The target was the UPF0342 protein DFQ01_14211 from Paenibacillus.

Target sequence: MNVYDKAYELAKSLRESAEAQALQAAKRSVDGDPDAKRSLEGFMERQHMLQHQMMSGEEPSPGELEQMNKLYELLTLNPLISQYFEAERRFAVLFEDVNRILGEGLKSLLD

Starting nanobody binder, numbered sequentially like the target: QVQLQESGGGLVQAGGSLRLSCAASGNILSGNTNGWYRQAPGKEREFVAAIGSKGNTVYADSVKGRFTISRDNAKNTVYLQMNSLKPEDTAVYYCASQLWYYWGQGTQVTVSS

Folding the sequences together gives this model.
Amino acid sequence: MNVYDKAYELAKSLRESAEAQALQAAKRSVDGDPDAKRSLEGFMERQHMLQHQMMSGEEPSPGELEQMNKLYELLTLNPLISQYFEAERRFAVLFEDVNRILGEGLKSLLD
Amino acid sequence: QVQLQESGGGLVQAGGSLRLSCAASGNILSGNTNGWYRQAPGKEREFVAAIGSKGNTVYADSVKGRFTISRDNAKNTVYLQMNSLKPEDTAVYYCASQLWYYWGQGTQVTVSS
């Protein structure tokens, strides 16, 4: 059995999962509302930048983290955006579980 | 499913200390940004502390010098050591991972004068 064949099968299974399909549907719903799309895209760009800063060892200001926390709460009042965040969370859990399984399967490789 | 669970809250006199713990059912704490937020009755939720994947930390001005965030990756747990507690620190404290993607249910901290 070829490792690459299994990797393609895994990718297909992830794409076909209920979590991935819910995420795609939520994204289409947000994209169909120009105000929601603009708000979510702006928030996600800032959030990715802050996450990158924190992961690289930088220290964003506490005020910036507080402002983003408040913006997050306001955005969840929009049901389209709230649904997108829930779907993204569920897919992220699935994806992380797969990564954990892969990591555990390789843990003793160099013992 | 991934869940975050806070513990360690309770009633304490002003000047006292508490240590909050946040445990995850999945491996979502290591390698990510983790944080603590709090919400007092009638107030908006506010940022308390965050720790990045390299151990870099950020604290709200109101808790700097009194609170310490830390992470034990082997136990998949994030801690908030709270010293010199004041009545103003009374709130429900929430653990969060990946900034705002995962939240716990909260633990009550009550500081009496």
């Amino acid at each position: 059995m070829n490792v690459y064949d299994k990797a393609y099968e895994l990718a297909k299974s992830l794409r076909e999962s209920a979590e991935a399909q819910a995420l795609q549907a939520a994204k289409r719903s947000v994209d169909g509302d120009p105000d929601a799309k603009r708000s979510l895209e702006g928030f996600m760009e800032r959030q990715h930048m802050l996450q990158h800063q924190m992961m690289s060892g930088e220290e964003p200001s506490p005020g910036e983290l507080e402002q983003m926390n408040k913006l997050y709460e306001l955005l969840t009042l929009n049901p389209l955006i709230s649904q997108y965040f829930e779907a993204e969370r569920r897919f992220a859990v699935l994806f992380e579980d797969v990564n954990r399984i892969l990591g555990e399967g390789l843990k003793s490789l160099l013992d | 499913q991934v869940q975050l669970q806070e513990s360690g809250g309770g009633l304490v006199q002003a000047g006292g200390s508490l240590r909050l713990s946040c445990a995850a059912s999945g491996n979502i704490l290591s390698g990510n940004t983790n944080g603590w937020y709090r919400q007092a009755p009638g107030k908006e939720r506010e940022f308390v502390a965050a720790i990045g994947s390299k151990g870099n930390t950020v604290y709200a001005d109101s808790v700097k010098g009194r609170f310490t965030i830390s992470r034990d990756n082997a136990k998949n747990t994030v801690y908030l050591q709270m010293n010199s507690l004041k009545p103003e620190d009374t709130a429900v404290y929430y653990c969060a991972s990946q900034l705002w993607y995962y939240w716990g249910q909260g633990t009550q901290v009550t500081v009496s004068s």

All structures and binding effects described here were predicted by computation, not measured in a laboratory.

The first mutant was Thr33Leu + Leu99Val + Tyr102Trp. Binder Thr33 had hydrogen-bonded to target Gln51 and contacted Met54, while Leu99 lay against target Leu50 and Gln51, and Tyr102 against target Arg89. The mutant was judged a heavy loser for predicted binding. No reliable pose emerged, possibly because the two neighbors of target Gln51 changed shape together.

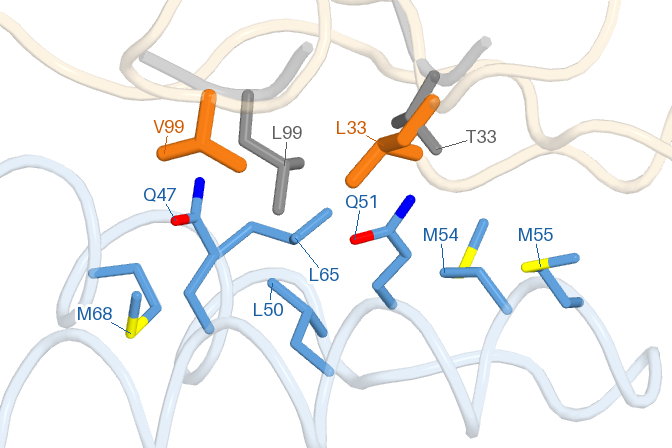
Thr33Leu and Leu99Val near target Leu50, Gln51 and Met54, with old side chains gray, new ones orange and target residues blue. These views use one predicted model apiece and draw its polar contacts as dashes; some don't hold up in repeat predictions, and the text doesn't count them.

Thr33Phe + Ile51Met + Gln98Ser altered the same threonine and two marginal residues, Ile51 near target Met54 and Gln98 near target Gln47 and Gln51. With these substitutions, the binder likely ranked far below the parent sequence, the best design so far. Its placement was uncertain. Phenylalanine may have been too bulky for position 33.

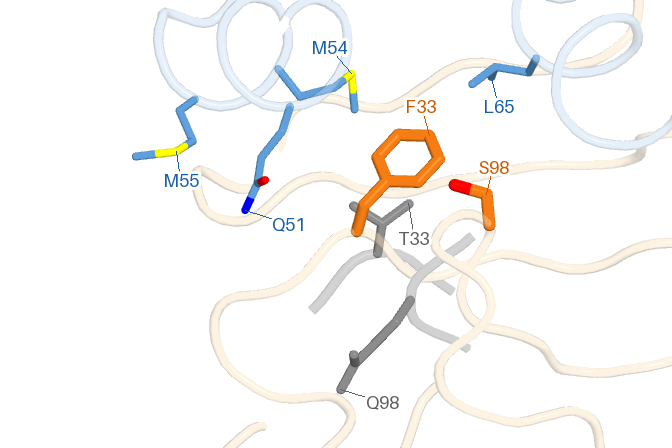
Thr33Phe and Gln98Ser near target Gln51, Met54 and Met55.

In Asn56Tyr + Tyr101Gly + Tyr102Phe, the original Asn56 had hydrogen-bonded to the backbone of target Met54 and Glu58, Tyr101 to target Gln47 and Glu88, and Tyr102 had contacted target Arg89. With these changes in place, predicted binding fell sharply. No dependable complex formed, perhaps because polar anchors in CDR2 and CDR3 were removed at once.

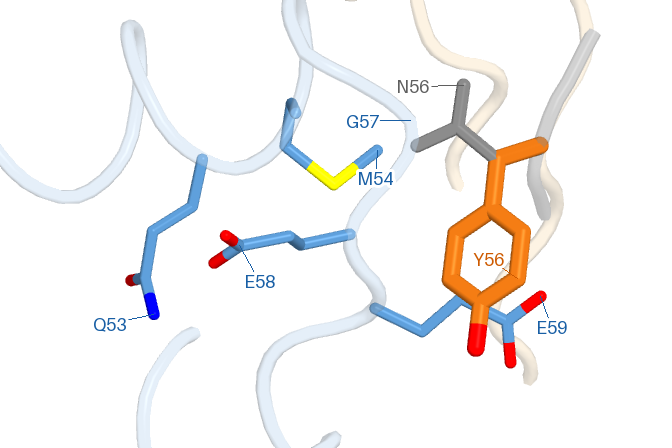
Asn56Tyr, overlaid on the parent pose, near target Met54, Gly57 and Glu58.

Thr57Ala + Val58Tyr + Tyr101Asn again replaced Tyr101, along with Thr57, which grazed target Glu59, and Val58, which sat against target Met54, Glu59, Pro62 and Leu65. Per the model, binding moved far downward relative to the parent sequence. The pose was unresolved. A tyrosine may not have fitted the space that suited the compact valine.

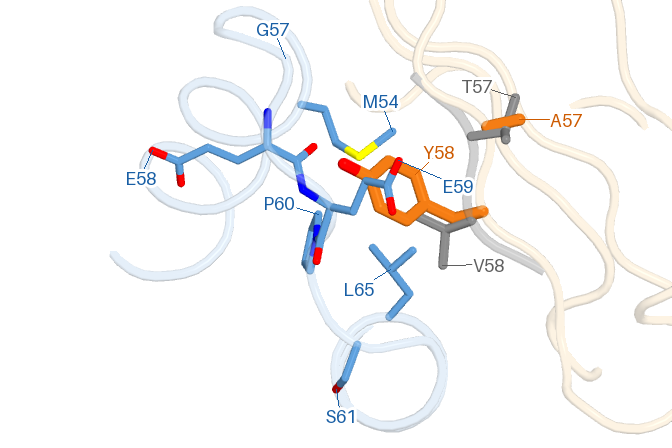
Val58Tyr and Thr57Ala, overlaid on the parent pose, near target Met54, Glu59 and Leu65.

Ser53Pro + Leu99Met + Tyr101Asp changed Ser53, which hydrogen-bonded to the backbone of target Met55, Leu99 beside target Leu50, and Tyr101 beside target Glu88. The combination counted as a major loss for predicted binding and had no credible pose. Aspartate could have been repelled by target Glu88, and proline could have distorted CDR2.

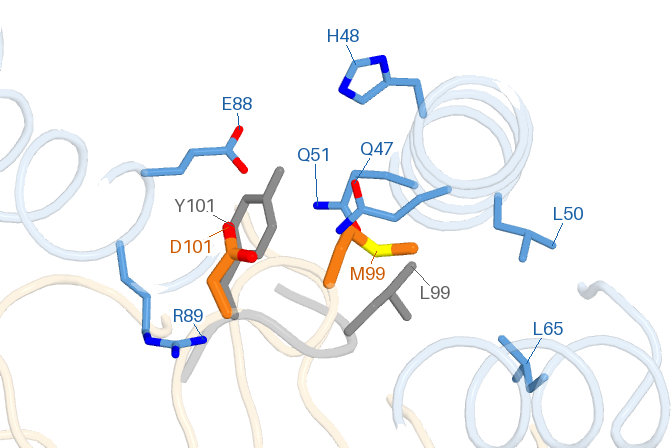
Leu99Met and Tyr101Asp, overlaid on the parent pose, near target Gln47, Leu50 and Glu88.

Asn27Ile + Thr33Val + Leu99Pro involved Asn27, which only brushed target Glu96, and the two residues flanking target Gln51. This binder was expected to rank well below the parent sequence, and it could not be placed reliably. Proline, which constrains the backbone and lacks an amide hydrogen, may have disrupted CDR3.

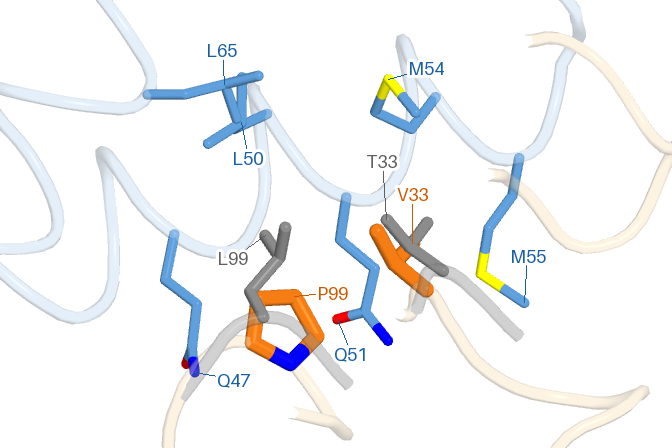
Leu99Pro and Thr33Val near target Leu50, Gln51 and Met54.

Thr33Trp + Lys54Ala + Trp100Thr replaced Thr33 beside target Gln51, Lys54 beside target Ser56 and Gly57, and Trp100, which rested on target Phe43, Gln47, Met68, Asn69 and Tyr72. Predicted binding dropped steeply, leaving no trustworthy pose. Threonine was probably too small to cover that largely hydrophobic patch, and tryptophan may have crowded position 33.

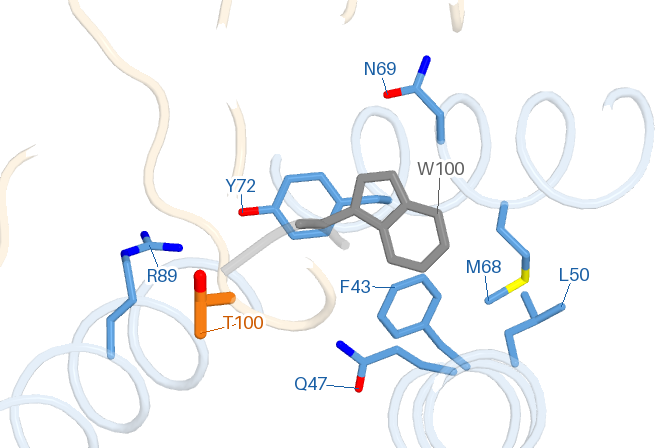
Trp100Thr, overlaid on the parent pose, near target Phe43, Met68 and Tyr72.

Gly26Lys + Leu99Ser + Trp100Tyr changed Gly26, which had no stable target contact, and the CDR3 pair covering target Leu50, Phe43 and Met68. Modelled binding shifted strongly downward, and no convincing complex was found. The smaller, more polar pair presumably buried less nonpolar surface.

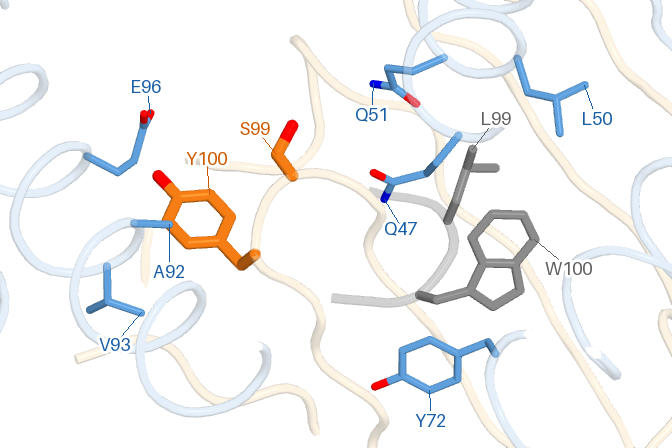
Trp100Tyr and Leu99Ser, overlaid on the parent pose, with target Gln47, Leu50 and Tyr72.

Gln98Arg + Trp100Leu + Tyr101Ile changed the marginal Gln98, Trp100 on the target's Phe43 patch, and Tyr101, the hydrogen-bond partner of target Gln47 and Glu88. The mutant was judged a winner for predicted binding and became the parent sequence. Leu100 retained target Phe43, Met68, Asn69 and Tyr72, while Ile101 lay against target Gln47 without the tyrosine's hydrogen bonds. Arg98 and Leu99 gained backbone hydrogen bonds with target Gln47, Asn32 bonded to target Gln51, and Trp103 reached target Tyr72. CDR3 may have seated better as a whole, but no single substitution could be credited.

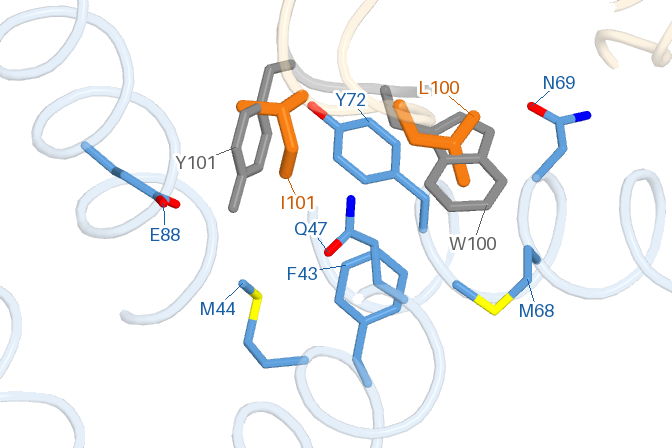
Trp100Leu and Tyr101Ile near target Phe43, Gln47, Met68, Tyr72 and Glu88.

Arg98Glu + Leu100Phe + Tyr102Asp replaced Arg98, bonded to target Gln47, Leu100 on the hydrophobic patch, and Tyr102, now against target Arg89 and Ala92. The binder likely ranked far beneath the new parent sequence and lacked a settled pose. The added negative charges may have been unfavorable near a helix carrying target Glu88 and Glu96.

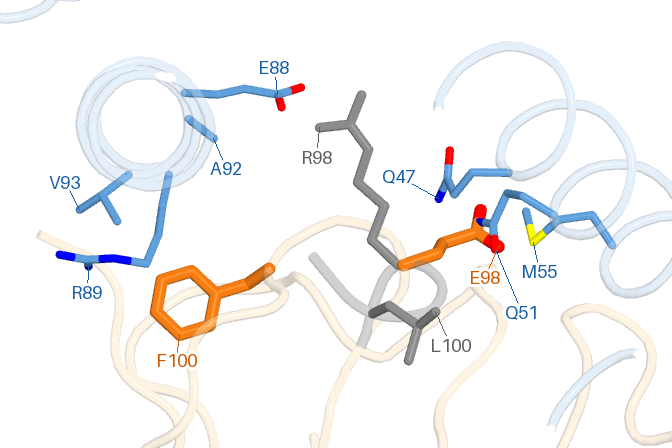
Arg98Glu and Leu100Phe, overlaid on the parent pose, with target Gln47, Glu88 and Arg89.

Thr33Val + Ser53Gly + Leu100Trp removed the hydroxyls that bonded to target Gln51 and the Met55 backbone, and restored tryptophan on the Phe43 patch. With these in place, predicted binding rose, and the mutant became the parent sequence. Val33 contacted target Gln51, Met54 and Met55, and Gly53 formed a backbone-to-backbone hydrogen bond with target Met54, although Val58 lost contact with that methionine. Trp100 regained target Gln47 and added a backbone hydrogen bond with target Tyr72. Better nonpolar coverage and a closer CDR2 backbone plausibly contributed. Since Thr33Val was tolerated here, its earlier poor showing more likely reflected Leu99Pro or Asn27Ile.

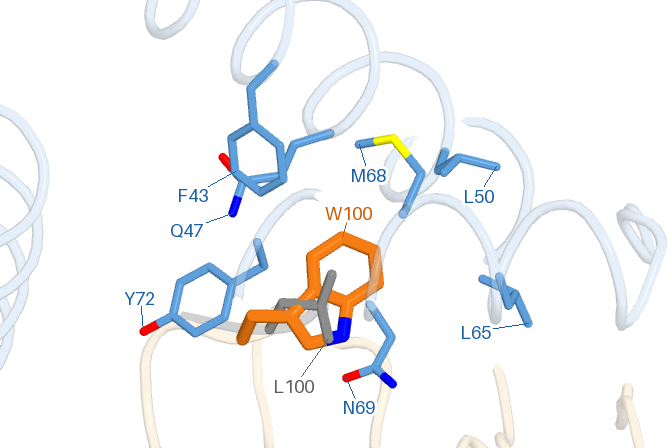
Leu100Trp near target Phe43, Gln47, Met68, Asn69 and Tyr72.

Gly31Asp + Gly52Leu + Trp100Asn replaced glycines that skimmed target Met55 and Met54, respectively, and the tryptophan on the hydrophobic patch. Per the model, binding moved far below that of the parent sequence, with no reliable placement. Asparagine was probably a poor partner for target Phe43 and Met68, and the glycine sites may have lacked room for side chains.

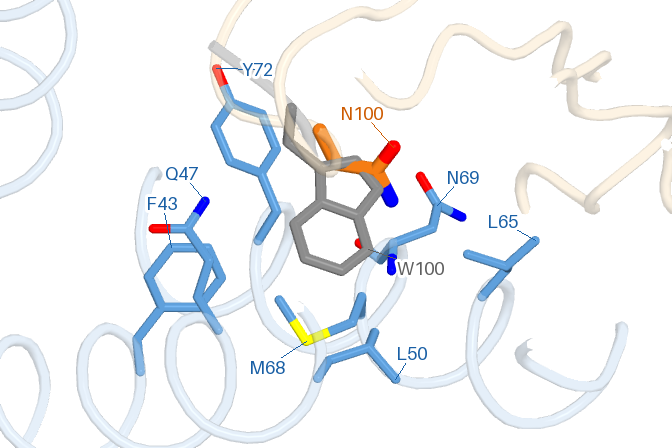
Trp100Asn near target Phe43, Met68 and Tyr72.

In Thr57Leu + Arg98Gln + Tyr102Arg, the old Thr57 had grazed target Glu59, Arg98 now only brushed target Gln47, Gln51 and Ala92, and Tyr102 rested on target Ala92. The mutant rated as a heavy loser for predicted binding. Leu57 remained peripheral, Gln98 made a backbone hydrogen bond with target Gln47, and Val58 recovered target Met54, but Arg102 only skirted target Ala92 and Glu96. Losing the aromatic contact may have mattered, although the contacts did not explain so large a decline.

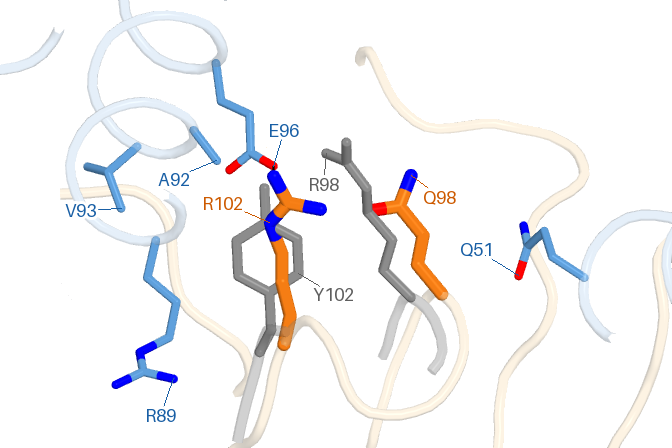
Tyr102Arg and Arg98Gln near target Gln51, Ala92 and Glu96.

Asn32Gln + Gly52Asn + Lys54Arg enlarged Asn32, by then only loosely near target Gln51 and Met55, Gly52 near target Met54, and Lys54 against target Ser56 and Gly57. The binder was predicted to rank far below the parent sequence, and its pose was undetermined. As the other two changes were conservative, crowding at position 52 was a plausible cause.

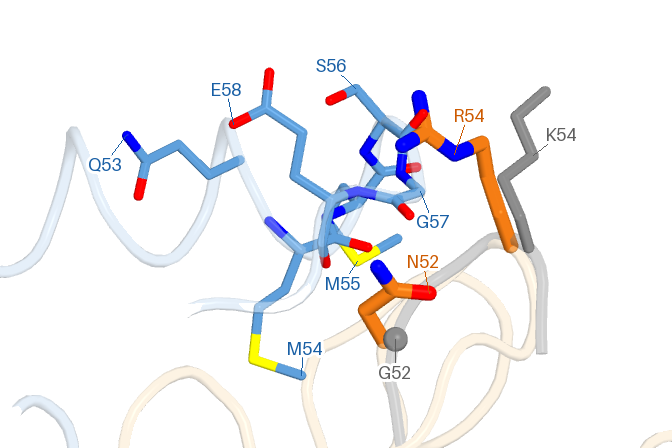
Lys54Arg and Gly52Asn, overlaid on the parent pose, near target Met54, Ser56 and Gly57.

Val33Glu + Lys54Val + Thr57Tyr changed Val33, against target Gln51, Met54 and Met55, together with Lys54 and Thr57 along the target's Gly57 loop. Computed binding fell markedly, and no dependable pose remained. Burying a carboxylate against the methionines would probably have been costly.

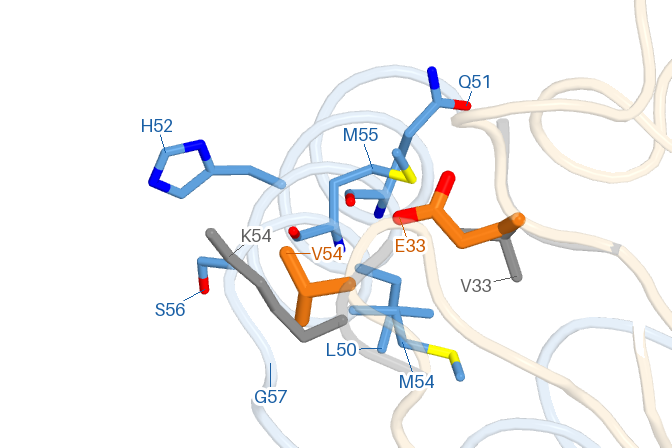
Val33Glu and Lys54Val, overlaid on the parent pose, near target Met54, Met55 and Ser56.

Asn32Val + Lys54Ile + Arg98Leu replaced Asn32 and Arg98, both lightly touching target Gln51, and Lys54 beside target Ser56 and Gly57. In the model, binding moved a long way downward, and the binder adopted a different pose. Ile54 met target Phe95 and made a backbone hydrogen bond with target Asn99, Leu98 lay against target Gln47, Leu50, Gln51 and Met54, and Val32 grazed target Gln47. The added hydrophobic groups may have encouraged this alternative arrangement.

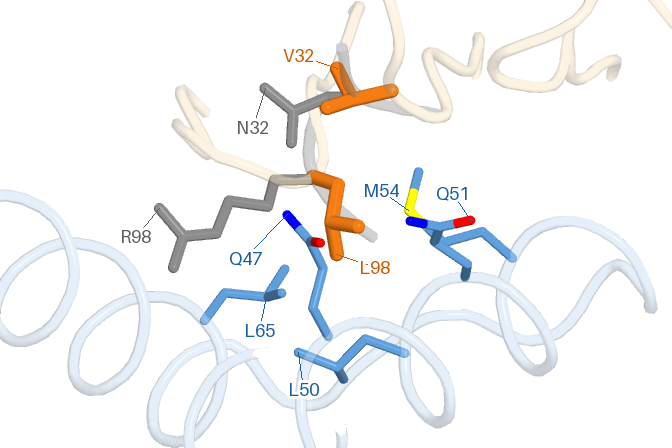
Arg98Leu and Asn32Val, with the parent binder overlaid on the new pose, near target Gln47, Leu50 and Met54.

Asn27Lys + Gly52Met + Trp100Tyr altered Asn27 and Gly52, marginal neighbors of target Glu96 and Met54, and Trp100 on the Phe43 patch. The set was judged a substantial loser for predicted binding and gave no credible complex. Position 52 may again have been crowded, and the tyrosine hydroxyl may have suited the patch poorly.

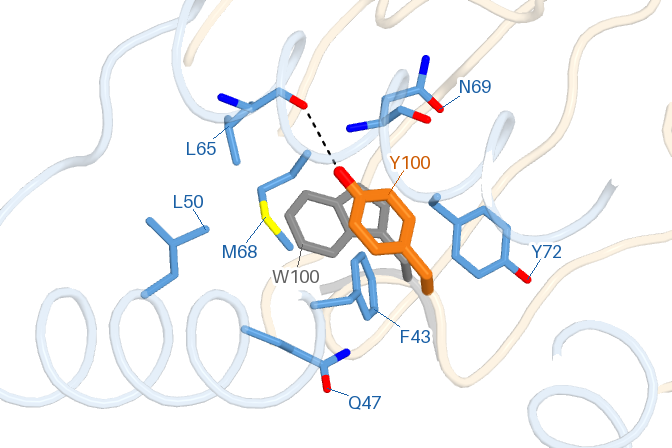
Trp100Tyr near target Phe43, Met68 and Tyr72.

Ile28Gly + Ile51Asp + Leu99Arg replaced Ile28, against target Glu96, Ile51, which skimmed target Met54, and Leu99, which contacted target Leu50 and Gln51 and bonded to Gln47. The binder likely ranked far below the parent sequence and could not be placed with confidence. Arginine probably mismatched target Leu50, and aspartate may have destabilized the nanobody's fold.

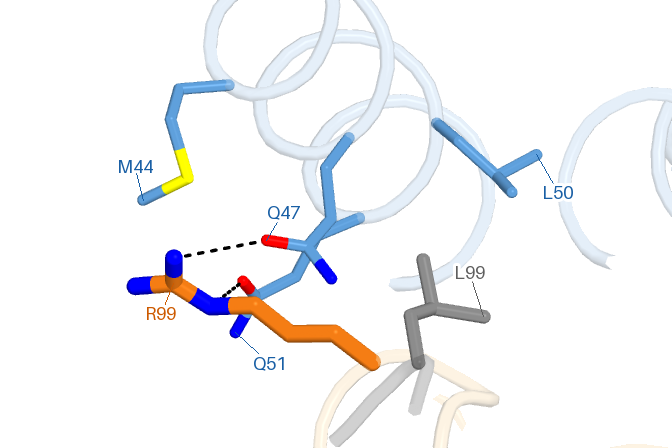
Leu99Arg near target Gln47, Leu50 and Gln51.

The best design overall carried Thr33Val + Ser53Gly + Gln98Arg + Tyr101Ile, with Trp100 restored. Its predicted binding was far better than that of the starting design, and its interface was modelled with moderate confidence.

Final sequence: QVQLQESGGGLVQAGGSLRLSCAASGNILSGNVNGWYRQAPGKEREFVAAIGGKGNTVYADSVKGRFTISRDNAKNTVYLQMNSLKPEDTAVYYCASRLWIYWGQGTQVTVSS

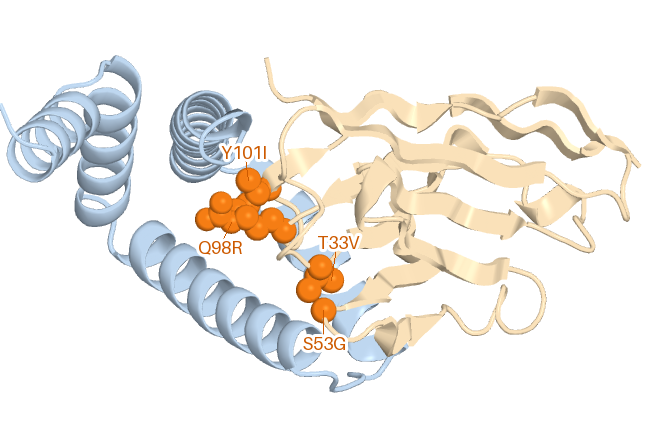
The final complex, with the target pale blue, the binder pale orange and side chains differing from the start as orange spheres.

Because substitutions were always combined, the preferences at each position remained inferences. The predictions favored a hydrophobic CDR3, with Leu99 on target Leu50 and Gln51, and tryptophan, or alternatively leucine, at position 100 on target Phe43, Met68 and Tyr72. Ile101 lay against target Glu88 and Arg89, and Tyr102 against target Ala92. Around target Met54 and Met55, they favored compact residues (Val33, Gly52 and Gly53), with Asn56 bonding to the target backbone and Val58 against target Pro62 and Leu65. Arg98 was retained, although its contacts were slight. The untested framework also carried part of the interface: Tyr37 on target Asn69, Arg45 in a salt bridge with target Glu73, Phe47 on target Pro62, Leu65 and Glu66, and Trp103 on target Tyr72. The predictions argued against bulk or charge at binder position 33, side chains at 52, replacement of Leu99, small or polar residues at 100, and acidic residues in CDR3.